User: The target is a Pseudonocardiaceae transcription regulator PadR N-terminal domain-containing protein.

Target sequence: MVARREPKMTLPTQLVLGVLLAEPDKEHYGLEVCQAAGLPSGTVHPILARLESCGWVTSQWEEVDPREQGRPRRRYYRMTPDGVAAAQAAVARAHGSITRLGLLRAHPAGGT

Starting antibody Fv, with heavy (HC) and light (LC) chains each numbered sequentially: VH: EVQLVQSGAEVKKPGESLKISCKGSGYDFILYAIGWVRQMPGKGLEWMGYILPFANIIRYSEKFKVQVTISADKSISTAYLQWSSLKASDTAMYYCARHAGGFMVRSPMDVWGQGTLVTVSS VL: DIVMTQTPLSLSVTPGQPASISCRSSQSLLSSLGNTYLHWYLQKPGQSPQLLIYEVSNRASGVPDRFSGSGSGTDFTLKISRVEAEDVGVYYCMQMLKFPATFGQGTKVEIK

The two are predicted to dock like this:
Amino acid sequence: MVARREPKMTLPTQLVLGVLLAEPDKEHYGLEVCQAAGLPSGTVHPILARLESCGWVTSQWEEVDPREQGRPRRRYYRMTPDGVAAAQAAVARAHGSITRLGLLRAHPAGGT
Amino acid sequence: EVQLVQSGAEVKKPGESLKISCKGSGYDFILYAIGWVRQMPGKGLEWMGYILPFANIIRYSEKFKVQVTISADKSISTAYLQWSSLKASDTAMYYCARHAGGFMVRSPMDVWGQGTLVTVSS
Amino acid sequence: DIVMTQTPLSLSVTPGQPASISCRSSQSLLSSLGNTYLHWYLQKPGQSPQLLIYEVSNRASGVPDRFSGSGSGTDFTLKISRVEAEDVGVYYCMQMLKFPATFGQGTKVEIK
């Protein structure tokens, strides 16, 4: 019922979104996002949680038995279609809005 | 006018290092991914990798991952392709190109540099 | 890696006649977000590649309407309704759905 609040576009949030937007239909593990964005996990995890709470990202636990893998289950994240559109717009605004991103046809949501 | 201008042709010997450049102008450089493409003499195009300067995100084709380094200097709107030790098989034309969709690296490459010919011979 | 196969590899066309170039991918290029990341480039003699068609069927800015693209899934076609002298060069299809991005072998178009 209440519209979800967009996350603040802090520099760490923009860096995380850069990683996700580069491959928006990929499943990303939190550690992979940390490494790619150059941010500590204590910074990235809260950002991913906020992105999920606003509907820009969904997450799932991997479907493996931790004892068979020798490690805990990992949580992976994927952008939603609405999240791709909203994040591109929010990053463009926050980066100083000096130019719009040069997106083909306004948004990459549709080809033929 | 959106432009990518590459550094000039290079003639090198095997084992030498090399760093070639791709300078962007006429747009906000850091918001657009830059891809690198190799064309060996008489051959087709090969994608090497990209950099998104905004977040310093770099992706390599596995074929090139240990052979080259992709980087950028945001302060001078320039992307780089670098070898630590050239081989004769690195002789090729190298293009940089901008992705039209900015962060969307699956968008096409709409603006291309003029190419840098690298010749490696003894 | 996704293999892109172009046919024919060479095409000699009488001026004013149509030309057709086929591109087939080893797997579907349809993303989970509904985009099909198949692009066409032309490399004229002695020049850098230039974008012709993006996402299957959209003409890039400045590309004449005699160029059209079509297809879906794994099969794609570039058509030139009336070949002109300025259309000579090598045509490449390219997929960007999965990394590494890959090009077809190229189709050399000549005027006979």

Expert: The structures are computed models, so every binding effect is a prediction rather than a measurement.

User: HC A55 touches target L15. Which direction does binding move with HC A55V?

Expert: Sharply upward, in the prediction. Valine keeps target L15 and reaches V19, while a shifted pose lets HC N56 hydrogen-bond to target A36. The branched side chain probably fills this hydrophobic helix surface better. This variant becomes the parent sequence.

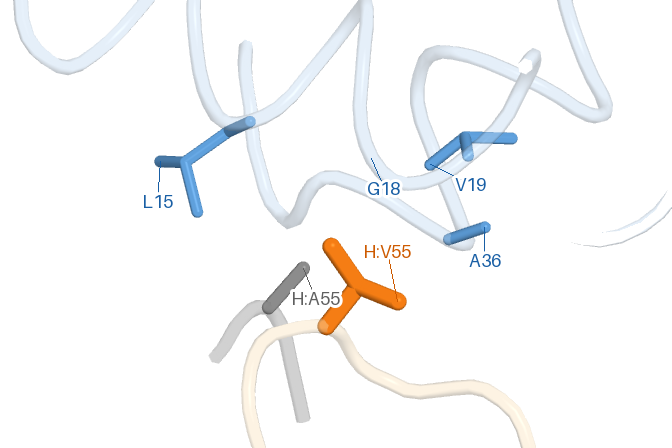
HC A55V, old side chain gray and new orange, with target L15, G18, V19 and A36 in blue. These views use one predicted model apiece and draw its polar contacts as dashes; the text goes by what most predictions agree on, which may be fewer bonds.

User: HC G102 has no steady contact. Should I prioritize HC G102I?

Expert: Yes; predicted binding rises. Isoleucine lies against target Q88, V91 and A92, and its backbone hydrogen-bonds to Q88. Covering this helix likely outweighs losing the target V19 and A36 contacts just gained. The mutation is carried forward.

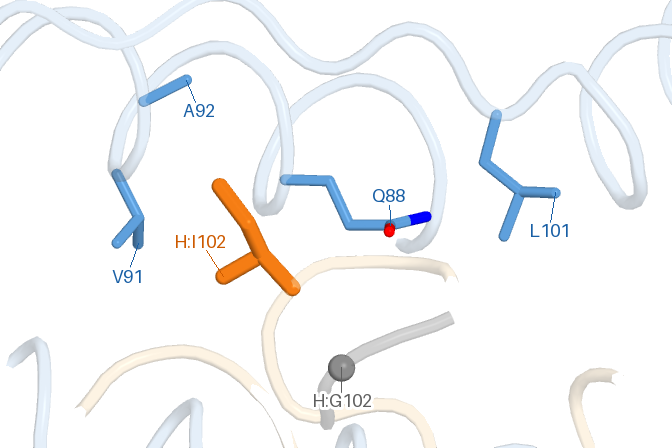
HC G102I with target Q88, V91, A92 and L101.

User: HC F103 contacts target L17, G18, L21, V91 and the A22 backbone; LC L33 contacts target P24, D25 and P81. Which binds more tightly, HC F103V/LC L33W or the parent sequence?

Expert: The parent sequence, as modeled. Valine retains only target L21, while tryptophan adds target T80 and V84. Lost aromatic packing may be responsible, but this round cannot separate the mutations.

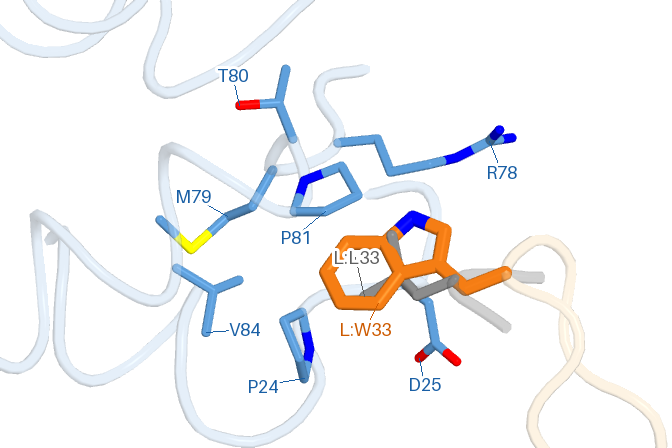
LC L33W with target P24, D25, T80, P81 and V84.

User: LC M96 makes no lasting target contact. Which way does binding move with LC M96S?

Expert: Nowhere; the prediction stays about flat. Serine also misses the target, which probably explains the indifference. The parent sequence stands.

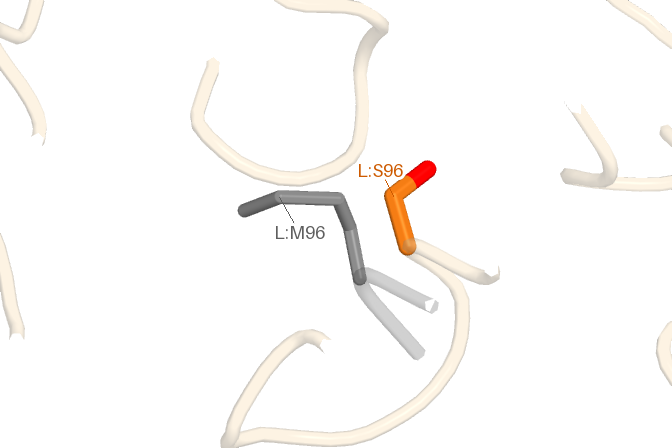
LC M96S, with no target residue near enough to draw.

User: HC F54 rests against target L11, Q14 and L15. Should I prioritize HC F54H?

Expert: No; expected binding falls. Histidine hydrogen-bonds to target Q14 and touches H95 but leaves both leucines. A polar ring seems a poor substitute on this hydrophobic patch.

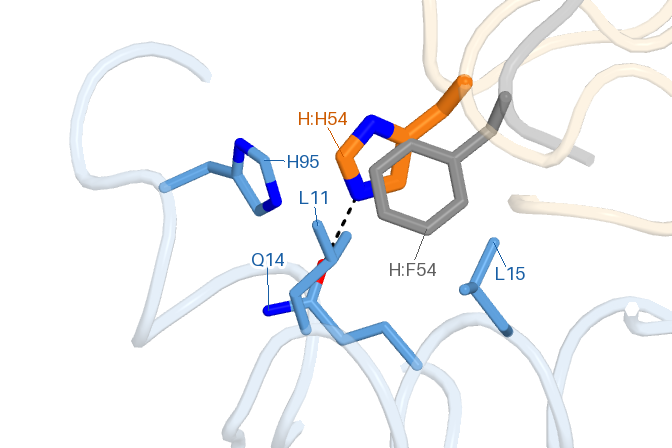
HC F54H with target L11, Q14, L15 and H95.

User: Compare HC F54V, replacing that same ring, with the parent sequence: which binds more tightly?

Expert: The parent sequence is predicted to. Valine touches only target H95, and the shifted pose pulls HC I102 off target V91 and A92. Hydrophobicity apparently needs phenylalanine's reach here.

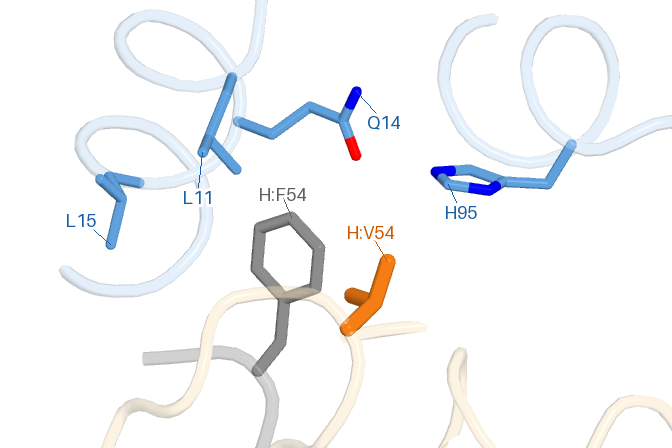
HC F54V with target L11, Q14, L15 and H95.

User: HC I102 covers target Q88, V91 and A92. Where does binding go with HC I102Y?

Expert: Computed binding stays roughly level. Tyrosine keeps those contacts, reaches target L103 and hydrogen-bonds to T99, but HC F103 loses target L17 as the pose shifts. Gains and losses may cancel; isoleucine stays.

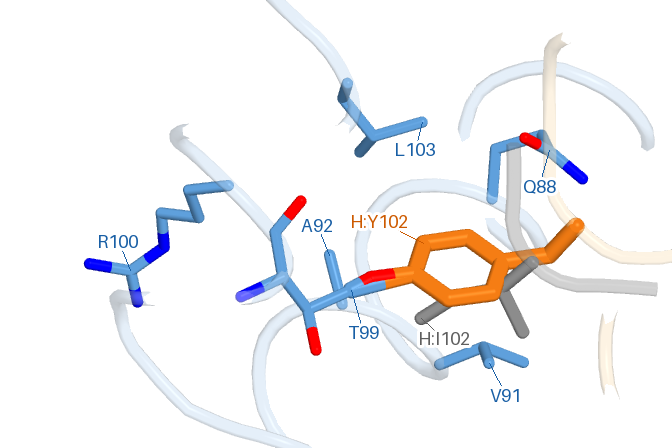
HC I102Y with target Q88, V91, A92, T99 and L103.

User: LC L33 sits against target P24, D25 and P81. Is LC L33V worth prioritizing?

Expert: No; modeled binding drops. Valine merely grazes target D25 and is probably too short to span the prolines. A new hydrogen bond from LC S31 to target D25 does not compensate.

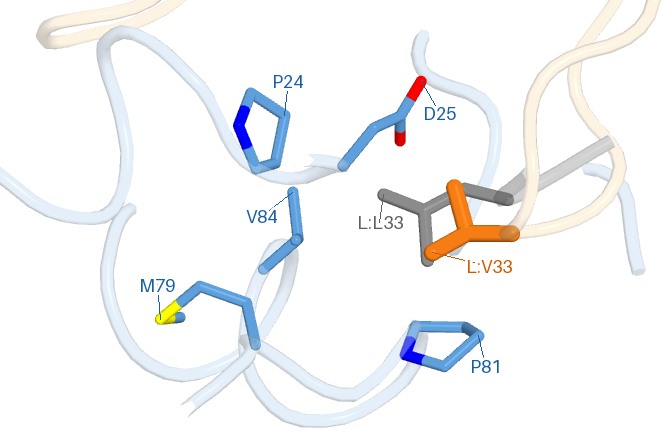
LC L33V with target P24, D25 and P81.

User: HC M104 contacts target L21, V84 and Q88; LC F99 brushes target E23. Which binds more tightly, HC M104N/LC F99T or the parent sequence?

Expert: The variant, by prediction. Asparagine meets target P24, and threonine still only brushes E23. The backbone hydrogen bond with target A22 passes from HC F103 to HC V105, while HC R106 settles against target E23 and P24. The loop may seat better, though neither mutation can be credited alone. Both join the parent sequence.

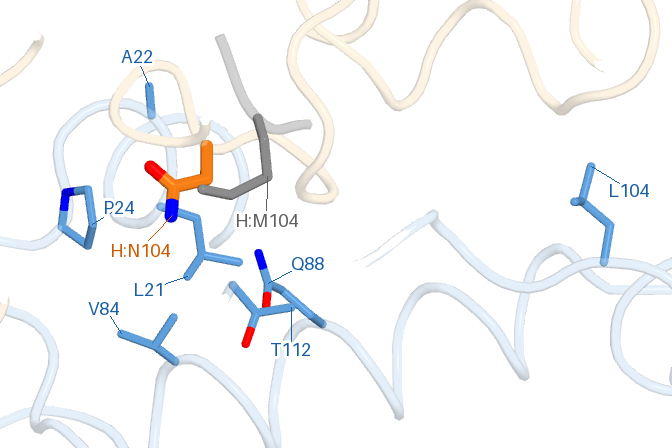
HC M104N with target L21, A22, P24, V84 and Q88.

User: HC D28 hydrogen-bonds to target H95, and HC R106 forms salt bridges with target E23 and D25. Which direction does binding move with HC D28N/R106F?

Expert: Downward, in the models. Asparagine hardly reaches target H95, and phenylalanine lies along the acidic loop without pairing its charges. Losing the salt bridges is a plausible cause, but either mutation could contribute.

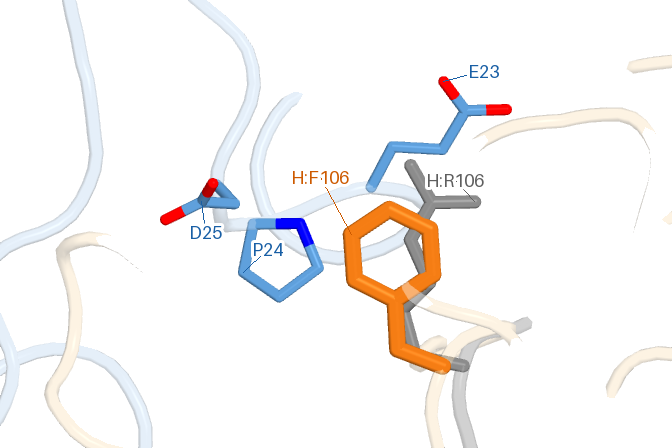
HC R106F with target E23, P24 and D25.

User: HC A100 has no stable contact, while HC I102 meets target Q88, V91 and A92. Should I prioritize HC A100G/I102L?

Expert: No particular reason; predicted binding is essentially unchanged. Glycine stays off the target and leucine reproduces isoleucine's contacts, suggesting this site accepts several bulky shapes. Neither is kept.

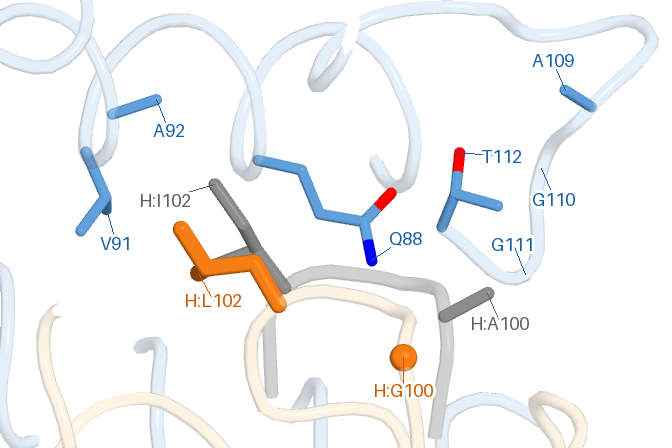
HC A100G/I102L with target Q88, V91, A92 and A109 through T112.

User: LC S32 hydrogen-bonds to the target D25 backbone. Does LC S32T or the parent sequence bind more tightly?

Expert: Neither; their predictions look equivalent. Threonine makes the same bond, presumably because it retains the hydroxyl. Serine stays.

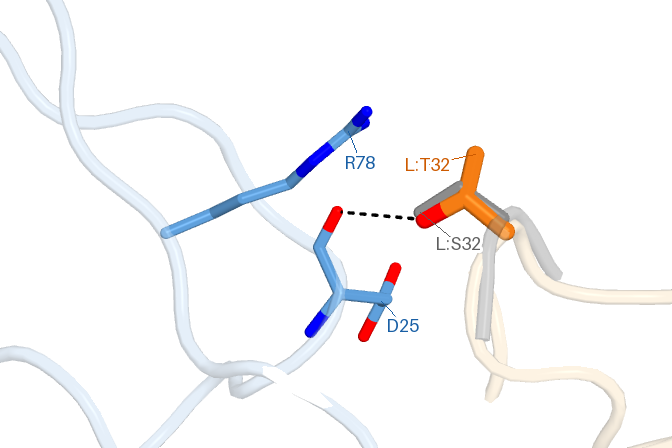
LC S32T with target D25 and R78.

User: HC F103 still contacts target L17, G18, L21 and V91, and LC L33 target P24, D25 and P81. Where does HC F103V/LC L33W take binding in the current parent sequence?

Expert: Steeply downward, as computed. Valine again holds only target L21; tryptophan gains target M79, T80 and V84 but loses D25. HC F54 also slips off target L11 and L15, so the pair probably disturbs packing well beyond its own positions.

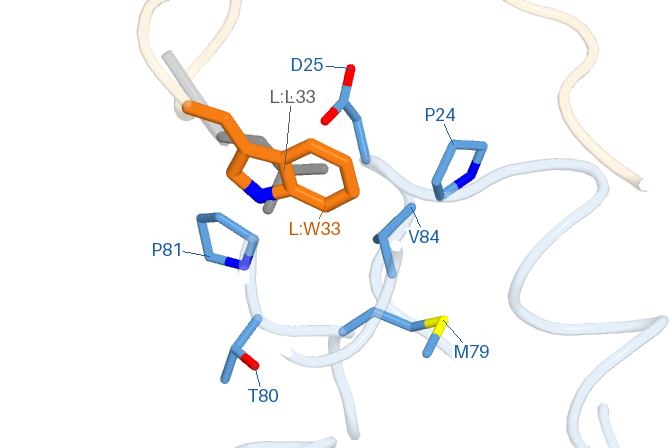
LC L33W with target P24, D25, M79, T80, P81 and V84.

User: HC D110 lacks steady contacts, unlike HC F103 on that hydrophobic patch. Should I prioritize HC F103L/D110N?

Expert: No; predicted binding falls sharply. Leucine loses target L17, asparagine makes no steady contact, and HC L31 and HC I102 leave target V91. The ring may brace its neighbors, though removing the aspartate's charge could also reshape the loop.

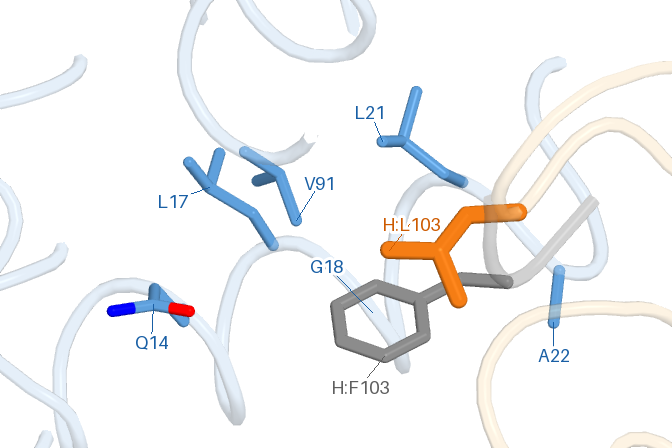
HC F103L with target L17, G18, L21 and V91.

User: LC Y37 skims target P24 and D25. Which binds more tightly, LC Y37N or the parent sequence?

Expert: Neither is expected to have an edge. Asparagine drops those marginal contacts, which likely contribute little. Tyrosine remains.

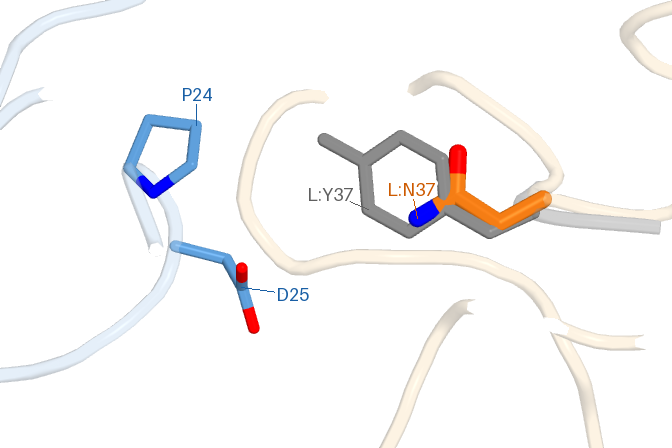
LC Y37N with target P24 and D25.

User: HC I57 leans on target V19. Which way does binding move with HC I57L?

Expert: It holds about steady in the prediction. Leucine only grazes target A22 and A36, HC D28 loses its bond to target H95, and HC V55 leaves target L15. Although HC L52 gains target G18, the contacts do not readily explain the tie. Isoleucine is retained.

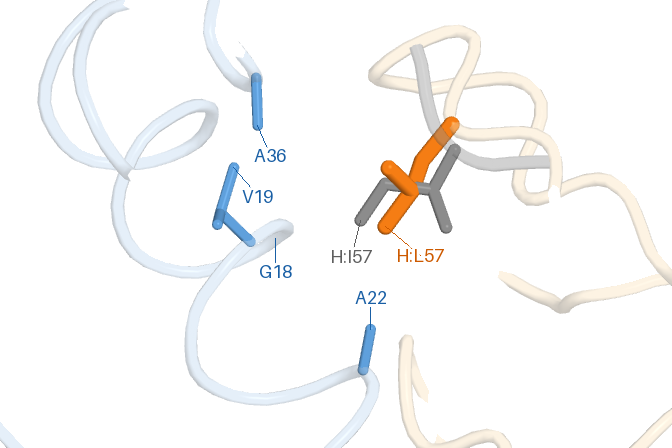
HC I57L with target G18, V19, A22 and A36.

User: Which design ranks best overall?

Expert: The one carrying HC A55V/G102I/M104N and LC F99T. It is predicted to bind far better than the start, with a confidently modeled interface.

Its sequence: VH: EVQLVQSGAEVKKPGESLKISCKGSGYDFILYAIGWVRQMPGKGLEWMGYILPFVNIIRYSEKFKVQVTISADKSISTAYLQWSSLKASDTAMYYCARHAGIFNVRSPMDVWGQGTLVTVSS VL: DIVMTQTPLSLSVTPGQPASISCRSSQSLLSSLGNTYLHWYLQKPGQSPQLLIYEVSNRASGVPDRFSGSGSGTDFTLKISRVEAEDVGVYYCMQMLKTPATFGQGTKVEIK

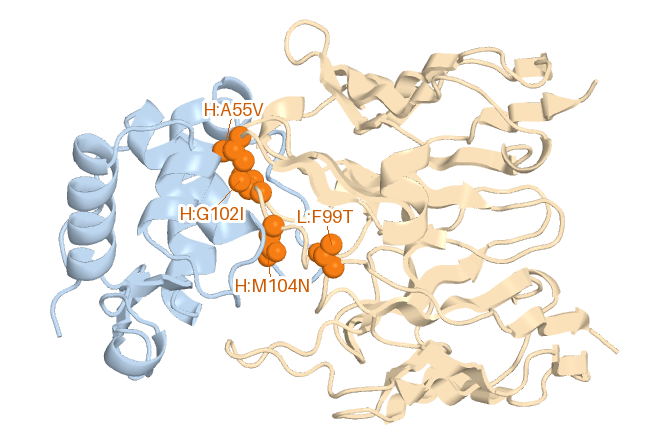
The final complex, target pale blue and binder pale orange, with side chains that differ from the start as orange spheres.

User: What does this target want from a binder?

Expert: The predictions favor hydrophobic coverage of its helices: phenylalanine at HC 54 for target L11 and L15, valine over alanine at HC 55, and a bulky residue at HC 102 for target Q88, V91 and A92. Phenylalanine at HC 103 also appears central, although it changes only in paired mutations.

Around the target's E23–D25 loop, they favor arginine at HC 106 for charge pairing and leucine at LC 33 to span target P24 and P81, plus HC N104 and LC T99 together. Serine or threonine serves at LC 32.

They disfavor smaller or polar replacements at HC 54, shortening LC 33, and the combinations that shrink HC 103 or remove the charges at HC 28 and HC 106. Extra contacts alone do not guarantee better predicted binding.